# Mutating a minibinder against the protease Prp

Our target was the ribosomal processing cysteine protease Prp.

Target sequence: MIKIKYHYTDDFRRKGFTIKGHADFAPIGQDIVCSAVTSNAIGVINSLDRLAKVKFDSVIGQEGFIECLVHEESLNEKTDLLLEHFELTMKSIQKDYRNNIKILKK

Starting binder: SGQELAYANRELFLASMKVDFPEVTEAELQGFRDKFEAKVEEAVKGKSPEEQQHIANYILSDMQAIFFIPLLRKRRQ

The two are predicted to dock like this:
Amino acid sequence: MIKIKYHYTDDFRRKGFTIKGHADFAPIGQDIVCSAVTSNAIGVINSLDRLAKVKFDSVIGQEGFIECLVHEESLNEKTDLLLEHFELTMKSIQKDYRNNIKILKK
Amino acid sequence: SGQELAYANRELFLASMKVDFPEVTEAELQGFRDKFEAKVEEAVKGKSPEEQQHIANYILSDMQAIFFIPLLRKRRQ
Repeated sequence: MIKIKYHYTDDFRRKGFTIKGHADFAPIGQDIVCSAVTSNAIGVINSLDRLAKVKFDSVIGQEGFIECLVHEESLNEKTDLLLEHFELTMKSIQKDYRNNIKILKK
Repeated sequence: SGQELAYANRELFLASMKVDFPEVTEAELQGFRDKFEAKVEEAVKGKSPEEQQHIANYILSDMQAIFFIPLLRKRRQ
């Protein structure tokens, strides 16, 4: 099961996400969901860098682990849009693959 | 077919990294291929052809972020 945690500032502005996706290949279709989540995460991180030109507090890629935290002073309307788009995309994937993605609250 | 699709998708990913990160070397690209093949070979032992397909796809997805993030960090230096 892929676990996604969204990070917010104290005043509830989107700041980033953490993805833990190190799961067994059961149930069938987990590889497709991993591919979709990973491709979207890479795309958003690249867009935060290239298009919003942010500073990162954390940007990590390890086995079964992706993390992206934008430095609070870099947050702007572009980062709001990119991070909300990522969240909406993950909810859309989760709707079709309910047993493959869990959104963690904090 | 099974693993063939994962290998094709591997090459598409590496091609995109070469375009997006012009400084990436052929040695780094080949390192990805070698590591991918080694991980797949170990993980598919005793698995059916269908299982092998899913295992290869999973390994590729996981390795993509591991490869991408260090390149992004170097670009920012």

Every structure and every effect on binding here came from computation, not experiment.

## Mutant 1

Given Ala8 to Gln, Asp20 to Gln and Arg76 to Gln in the binder, the model expected greatly diminished binding and found no reliable pose. Ala8 had made no steady contact, but Asp20 had hydrogen-bonded to target Asn46, and Arg76 had formed a salt bridge with target Asp49. We could not separate their effects. The starting binder remained the template, our best design so far.

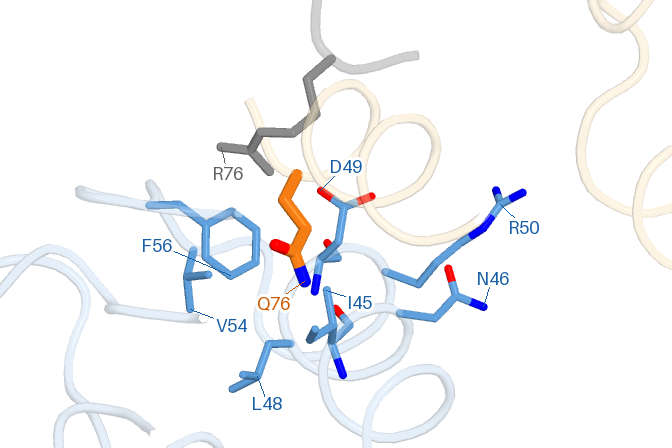
Arg76 to Gln, overlaid on the template's pose near target Asp49 and Phe56, with the old side chain gray, the new one orange and target residues blue. In every panel, a dashed line is a polar contact in that particular model; the text follows the consensus of the predictions, so the two can differ.

## Mutant 2

His54 to Leu, Asp62 to Thr and Arg75 to Val were predicted to leave the binder far less able to bind. The original residues had hydrogen-bonded to the target's Asp31, Gly64 backbone and Asn46, respectively, and Arg75 had also paired with target Asp49. No convincing complex emerged, perhaps because too many polar links went at once.

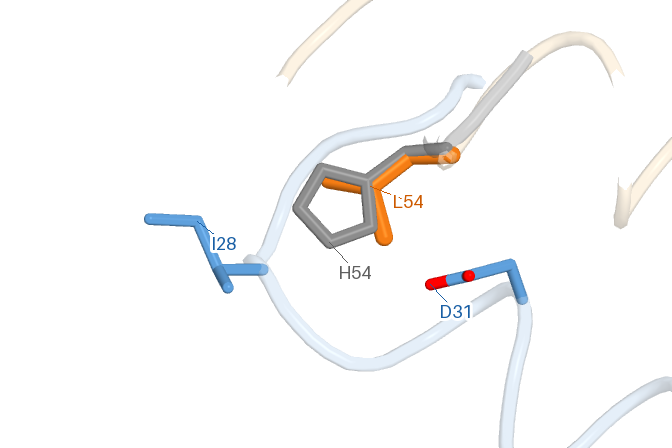
His54 to Leu, overlaid on the template's pose beside target Ile28 and Asp31.

## Mutant 3

So, Asp62 to His, Ile66 to His and Ile69 to Leu versus the template: predicted binding was far weaker. The isoleucines had covered the target's stretch from Val59 to Glu63. Changing their shape and polarity may have spoiled that fit, though the mutant's placement was uncertain.

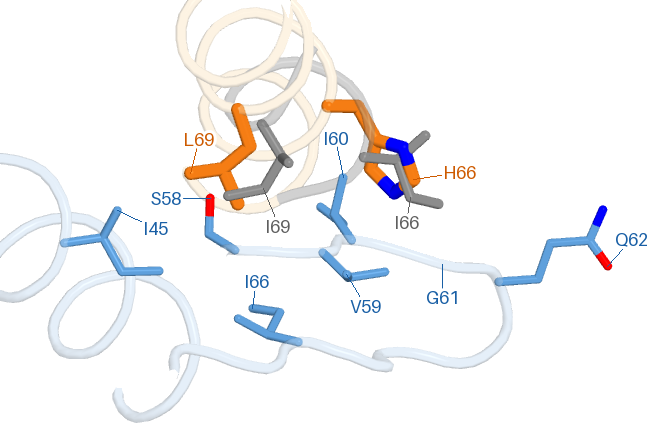
Ile69 to Leu and Ile66 to His, with target Ile45 and Val59 through Gln62.

## Mutant 4

Given Lys39 to Tyr, Asp62 to Thr and Phe68 to His, expected binding fell sharply, with no dependable pose. Lys39 had only grazed the target, whereas Phe68 had rested against the target's helix at Ile42, Ile45 and Asn46. A smaller, more polar histidine plausibly suited that largely greasy patch poorly.

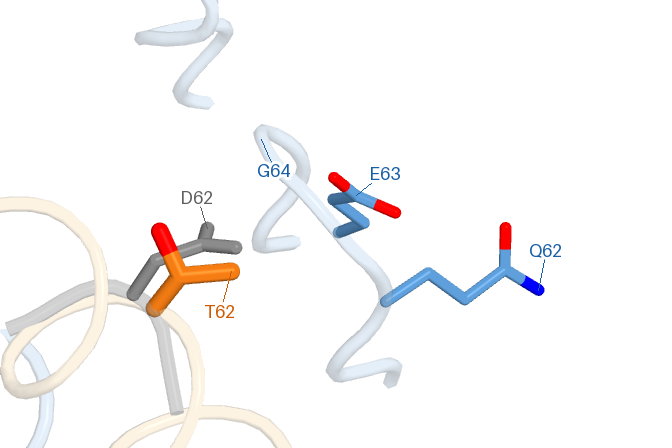
Asp62 to Thr, overlaid on the template's pose near target Gln62, Glu63 and Gly64.

## Mutant 5

Ile55 to Lys, Asp62 to Leu and Phe68 to Tyr left the modelled binder much less able to bind, and without a clear pose. Ile55 had touched target Phe25. Notice that two hydrophobic contact residues gained polar groups, while position 62 lost its hydrogen-bonding side chain. Any of these might have hurt.

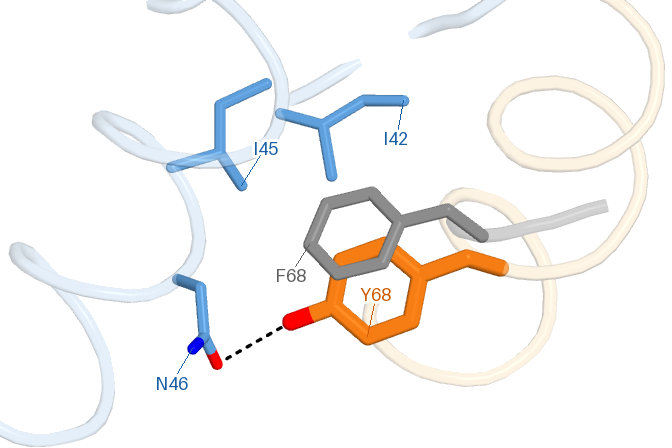
Phe68 to Tyr, with target Ile42, Ile45 and Asn46.

## Mutant 6

Next, His54 to Lys, Ile55 to Val and Asp62 to Met versus the template: computed binding was much weaker. Charge alone would have suggested otherwise, since lysine could complement target Asp31, and Asp62 had sat near the target's negative Glu63. Without a trustworthy pose, the cause stayed open.

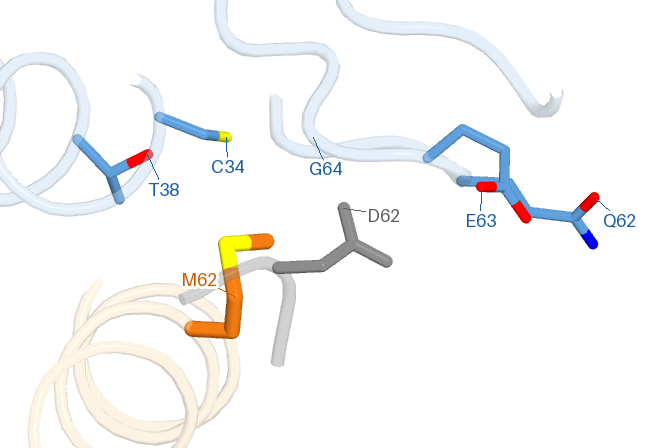
Asp62 to Met, with target Cys34, Thr38, Glu63 and Gly64.

## Mutant 7

Given Tyr58 to Trp, Ser61 to Gly and Ala65 to Asn, the model expected severely diminished binding and could not settle the binder's position. Tyr58 and Ser61 had contacted target Cys34, and Ala65 had met target Ile66. Glycine may have loosened the binder's third helix, or the larger residues may have crowded the interface.

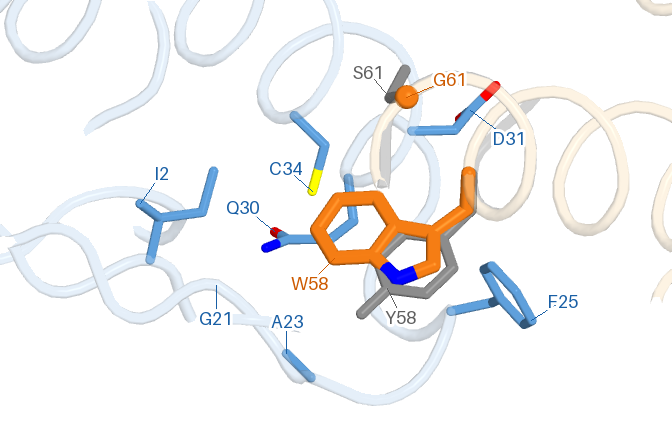
Tyr58 to Trp and Ser61 to Gly, overlaid on the template's pose near target Phe25 and Cys34.

## Mutant 8

Gln64 to Leu, Phe68 to Trp and Arg75 to Gln were predicted to leave a much poorer binder, with no secure placement. All three positions had faced the target's helical surface, Gln64 only lightly. Tryptophan was possibly too bulky, and glutamine could not reproduce the salt bridge to target Asp49.

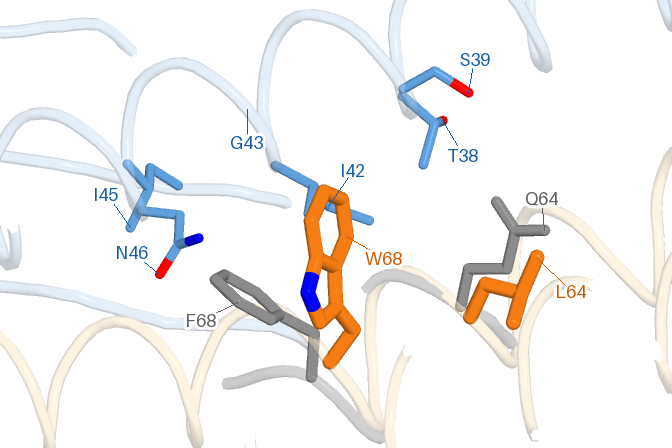
Phe68 to Trp and Gln64 to Leu, overlaid on the template's pose near target Thr38, Ile42 and Asn46.

## Mutant 9

Now, Phe68 to Met, Ile69 to Thr and Arg76 to Met versus the template: modelled binding was far weaker, and the pose unresolved. Phe68 and Ile69 had both leaned on target Ile45, so a flexible methionine and a small, polar threonine may have eroded the interface's hydrophobic centre.

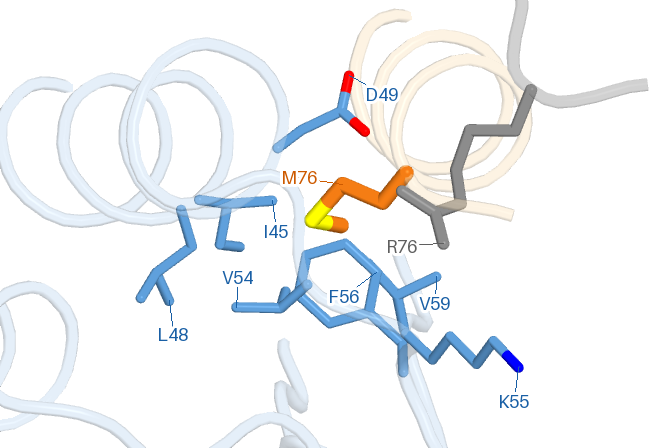
Arg76 to Met, overlaid on the template's pose near target Asp49, Val54 and Phe56.

## Mutant 10

Given His54 to Ile, Tyr58 to Arg and Arg76 to Gln, the model expected improved binding, and this became the template. Where Tyr58 had lain against target Phe25 and Cys34, Arg58 hydrogen-bonded to the backbone of target Ala23 and Asp24, a plausible source of the gain. Ile54 still touched target Asp31, without the hydrogen bond. Gln76 traded the salt bridge with target Asp49 for a hydrogen bond and kept its other contacts. Elsewhere, binder Lys39 paired with target Glu63, and binder Gln53 replaced Asn57 in bonding to target Asp31. No single mutation could claim the credit.

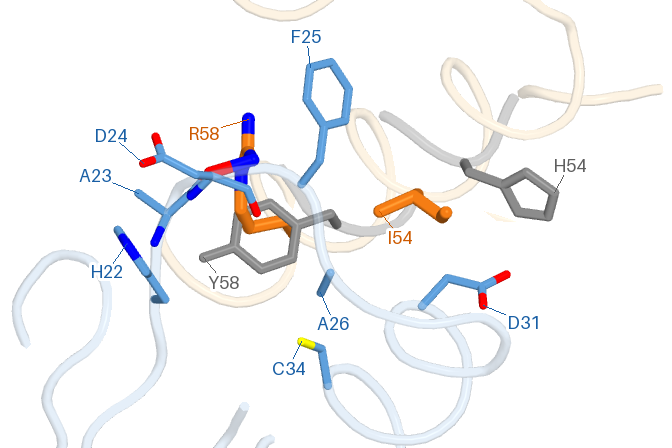
Tyr58 to Arg and His54 to Ile, with target Ala23, Asp24, Phe25 and Asp31.

## Mutant 11

Asp20 to His, Phe68 to Tyr and Arg75 to Tyr were predicted to leave the binder far less able to bind than the new template. All three originals had contacted target Asn46, while Asp20 and Arg75 had formed salt bridges with target Arg50 and Asp49, respectively. Disrupting that network could explain why no credible pose appeared.

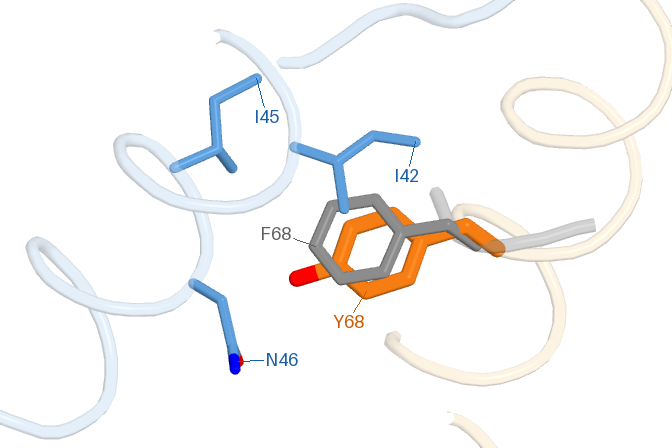
Phe68 to Tyr, overlaid on the template's pose against target Ile42, Ile45 and Asn46.

## Mutant 12

So, Gln3 to Lys, Ala8 to Gln and Gln64 to Glu versus the template: predicted binding was tighter, and all three were carried forward. Positions 3 and 8 still made no steady contact, and position 64 still only brushed the target, so their contacts did not explain the gain. Elsewhere, binder Asn57 regained its bond to target Asp31, binder Asp62 met target His22, and binder Lys39 lost its salt bridge.

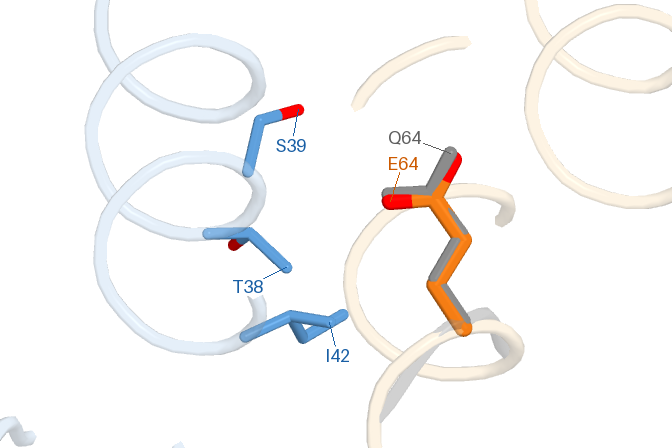
Gln64 to Glu, with target Thr38, Ser39 and Ile42.

## Mutant 13

Given Gln8 to Arg, Phe68 to Leu and Gln76 to Arg, expected binding dropped steeply, leaving no reliable pose. Position 8 had lacked steady contacts, and arginine at 76 had been accommodated in the starting binder. Suspicion therefore fell on losing the aromatic ring against target Ile42 and Ile45.

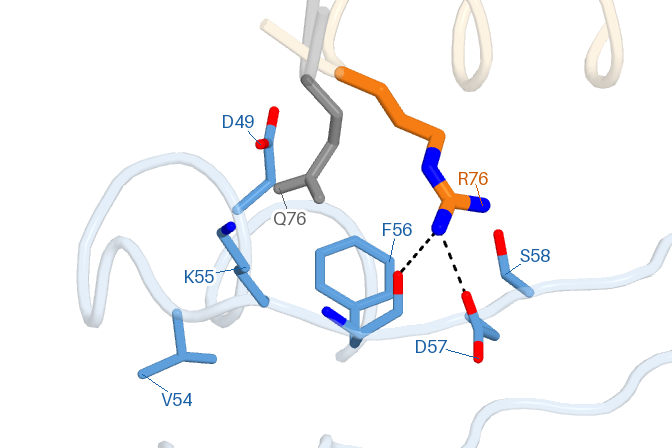
Gln76 to Arg, with target Asp49, Val54 and Phe56.

## Mutant 14

Arg58 to Lys, Phe68 to Met and Ile69 to Leu left the modelled binder much less able to bind. The binder shifted, with Lys58 leaving target His22 for target Ala23, Asp31 and Cys34. Met68 kept only target Ile42, while Leu69 picked up target Ile45. Binder Asp20 and Gln53 also lost hydrogen bonds, suggesting that seemingly mild swaps could disturb distant contacts.

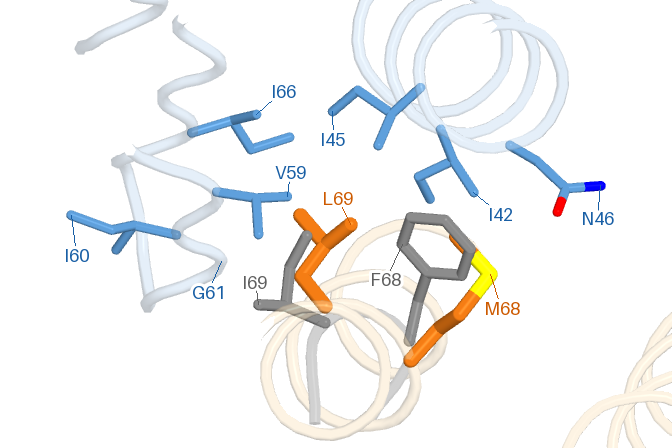
Ile69 to Leu and Phe68 to Met, with target Ile42, Ile45, Asn46 and Val59.

## Mutant 15

Then Phe13 to Ser, Glu51 to Val and Ala65 to Asn versus the template: computed binding was far weaker, with no clear placement. Phe13 had skimmed target Ile42, and Glu51 had touched target Phe25. As in mutant 7, asparagine may have been too large or polar beside target Ile66.

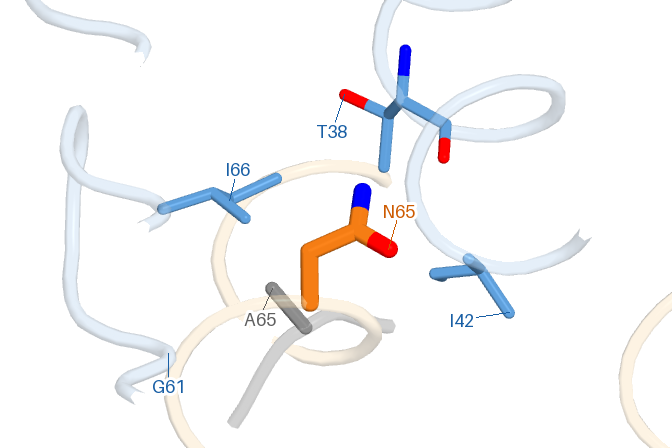
Ala65 to Asn, overlaid on the template's pose near target Thr38, Ile42 and Ile66.

## Mutant 16

Given Gln53 to Glu, Glu64 to Asp and Pro70 to Ser, the model expected improved binding, making this the template. The contacts hardly explained it: Glu53 exchanged a hydrogen bond with target Asp31 for a like-charge approach, Asp64 stayed marginal, and binder Leu72 lost some packing, although binder Lys39 recovered its salt bridge. Position 70 made no steady contact either way, but removing proline may have steadied the third helix.

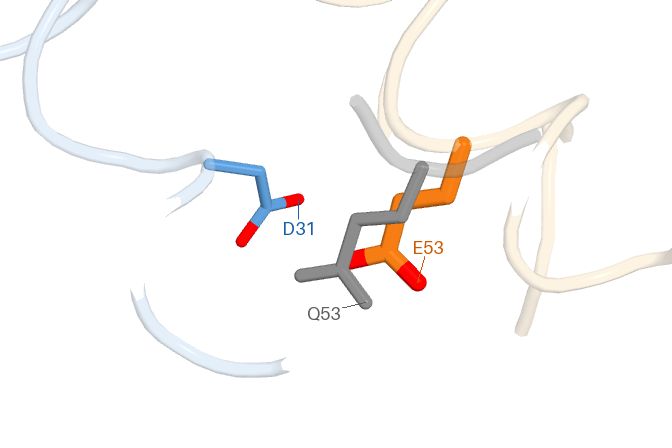
Gln53 to Glu, beside target Asp31.

## Mutant 17

Lys3 to Met, Lys39 to Thr and Asp62 to Ser were predicted to leave the binder far less able to bind, with no convincing pose. Lys3 had no steady partner, but Lys39 had paired with target Glu63, and Asp62 had hydrogen-bonded to the target's His22 and Gly64 backbone. Shorter, neutral residues probably could not maintain those links.

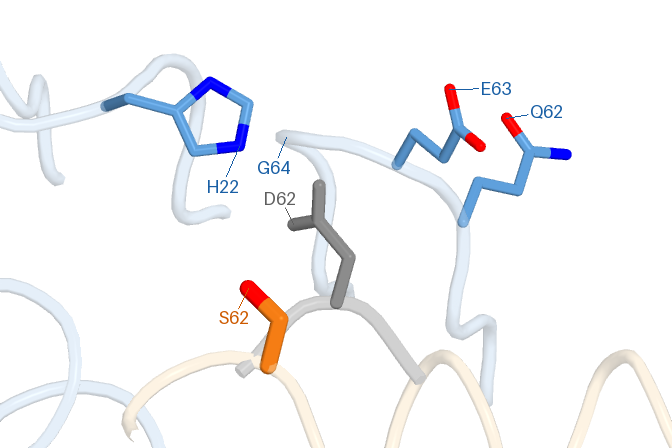
Asp62 to Ser, overlaid on the template's pose near target His22, Glu63 and Gly64.

## What the predictions favored

The best design was mutant 16, which also carried the changes from mutants 10 and 12, with position 64 now aspartate. Its predicted binding was far better than the starting binder's, and its interface was modelled with confidence.

Final binder: SGKELAYQNRELFLASMKVDFPEVTEAELQGFRDKFEAKVEEAVKGKSPEEQEIIANRILSDMDAIFFISLLRKRQQ

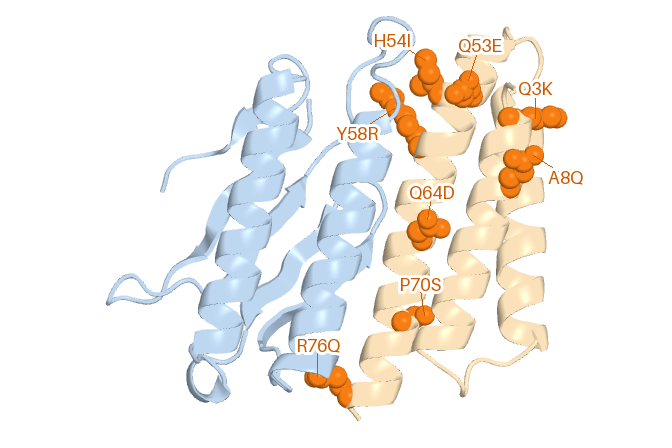
The final complex, with the target pale blue, the binder pale orange and side chains that differ from the start as orange spheres.

So what did Prp want? The predictions favored a binder helix with a hydrophobic centre: Phe68 against target Ile42 and Ile45, Ile69 and Leu72 by the target's strand at Val59, and a small Ala65 against target Ile66.

They also favored polar anchors on either side. On one, Arg58 reached the target's Ala23 backbone and Asp62 bonded to target His22 and Gly64. On the other, Arg73 bonded to the target's Val59 backbone, Arg75 engaged target Asn46 and Asp49, and a neutral Gln76 sufficed beside target Asp49 and Phe56. From the other helices, Asp20 and Lys39 reached target Arg50 and Glu63.

The predictions argued against replacing binder Asp20, Asp62, Ala65, Phe68, Ile69 or Arg75. Every mutant that did so fared far worse, even with similar side chains at 68 and 69, although no mutation was tested alone. The predicted gains came with that core intact and the changes made around it.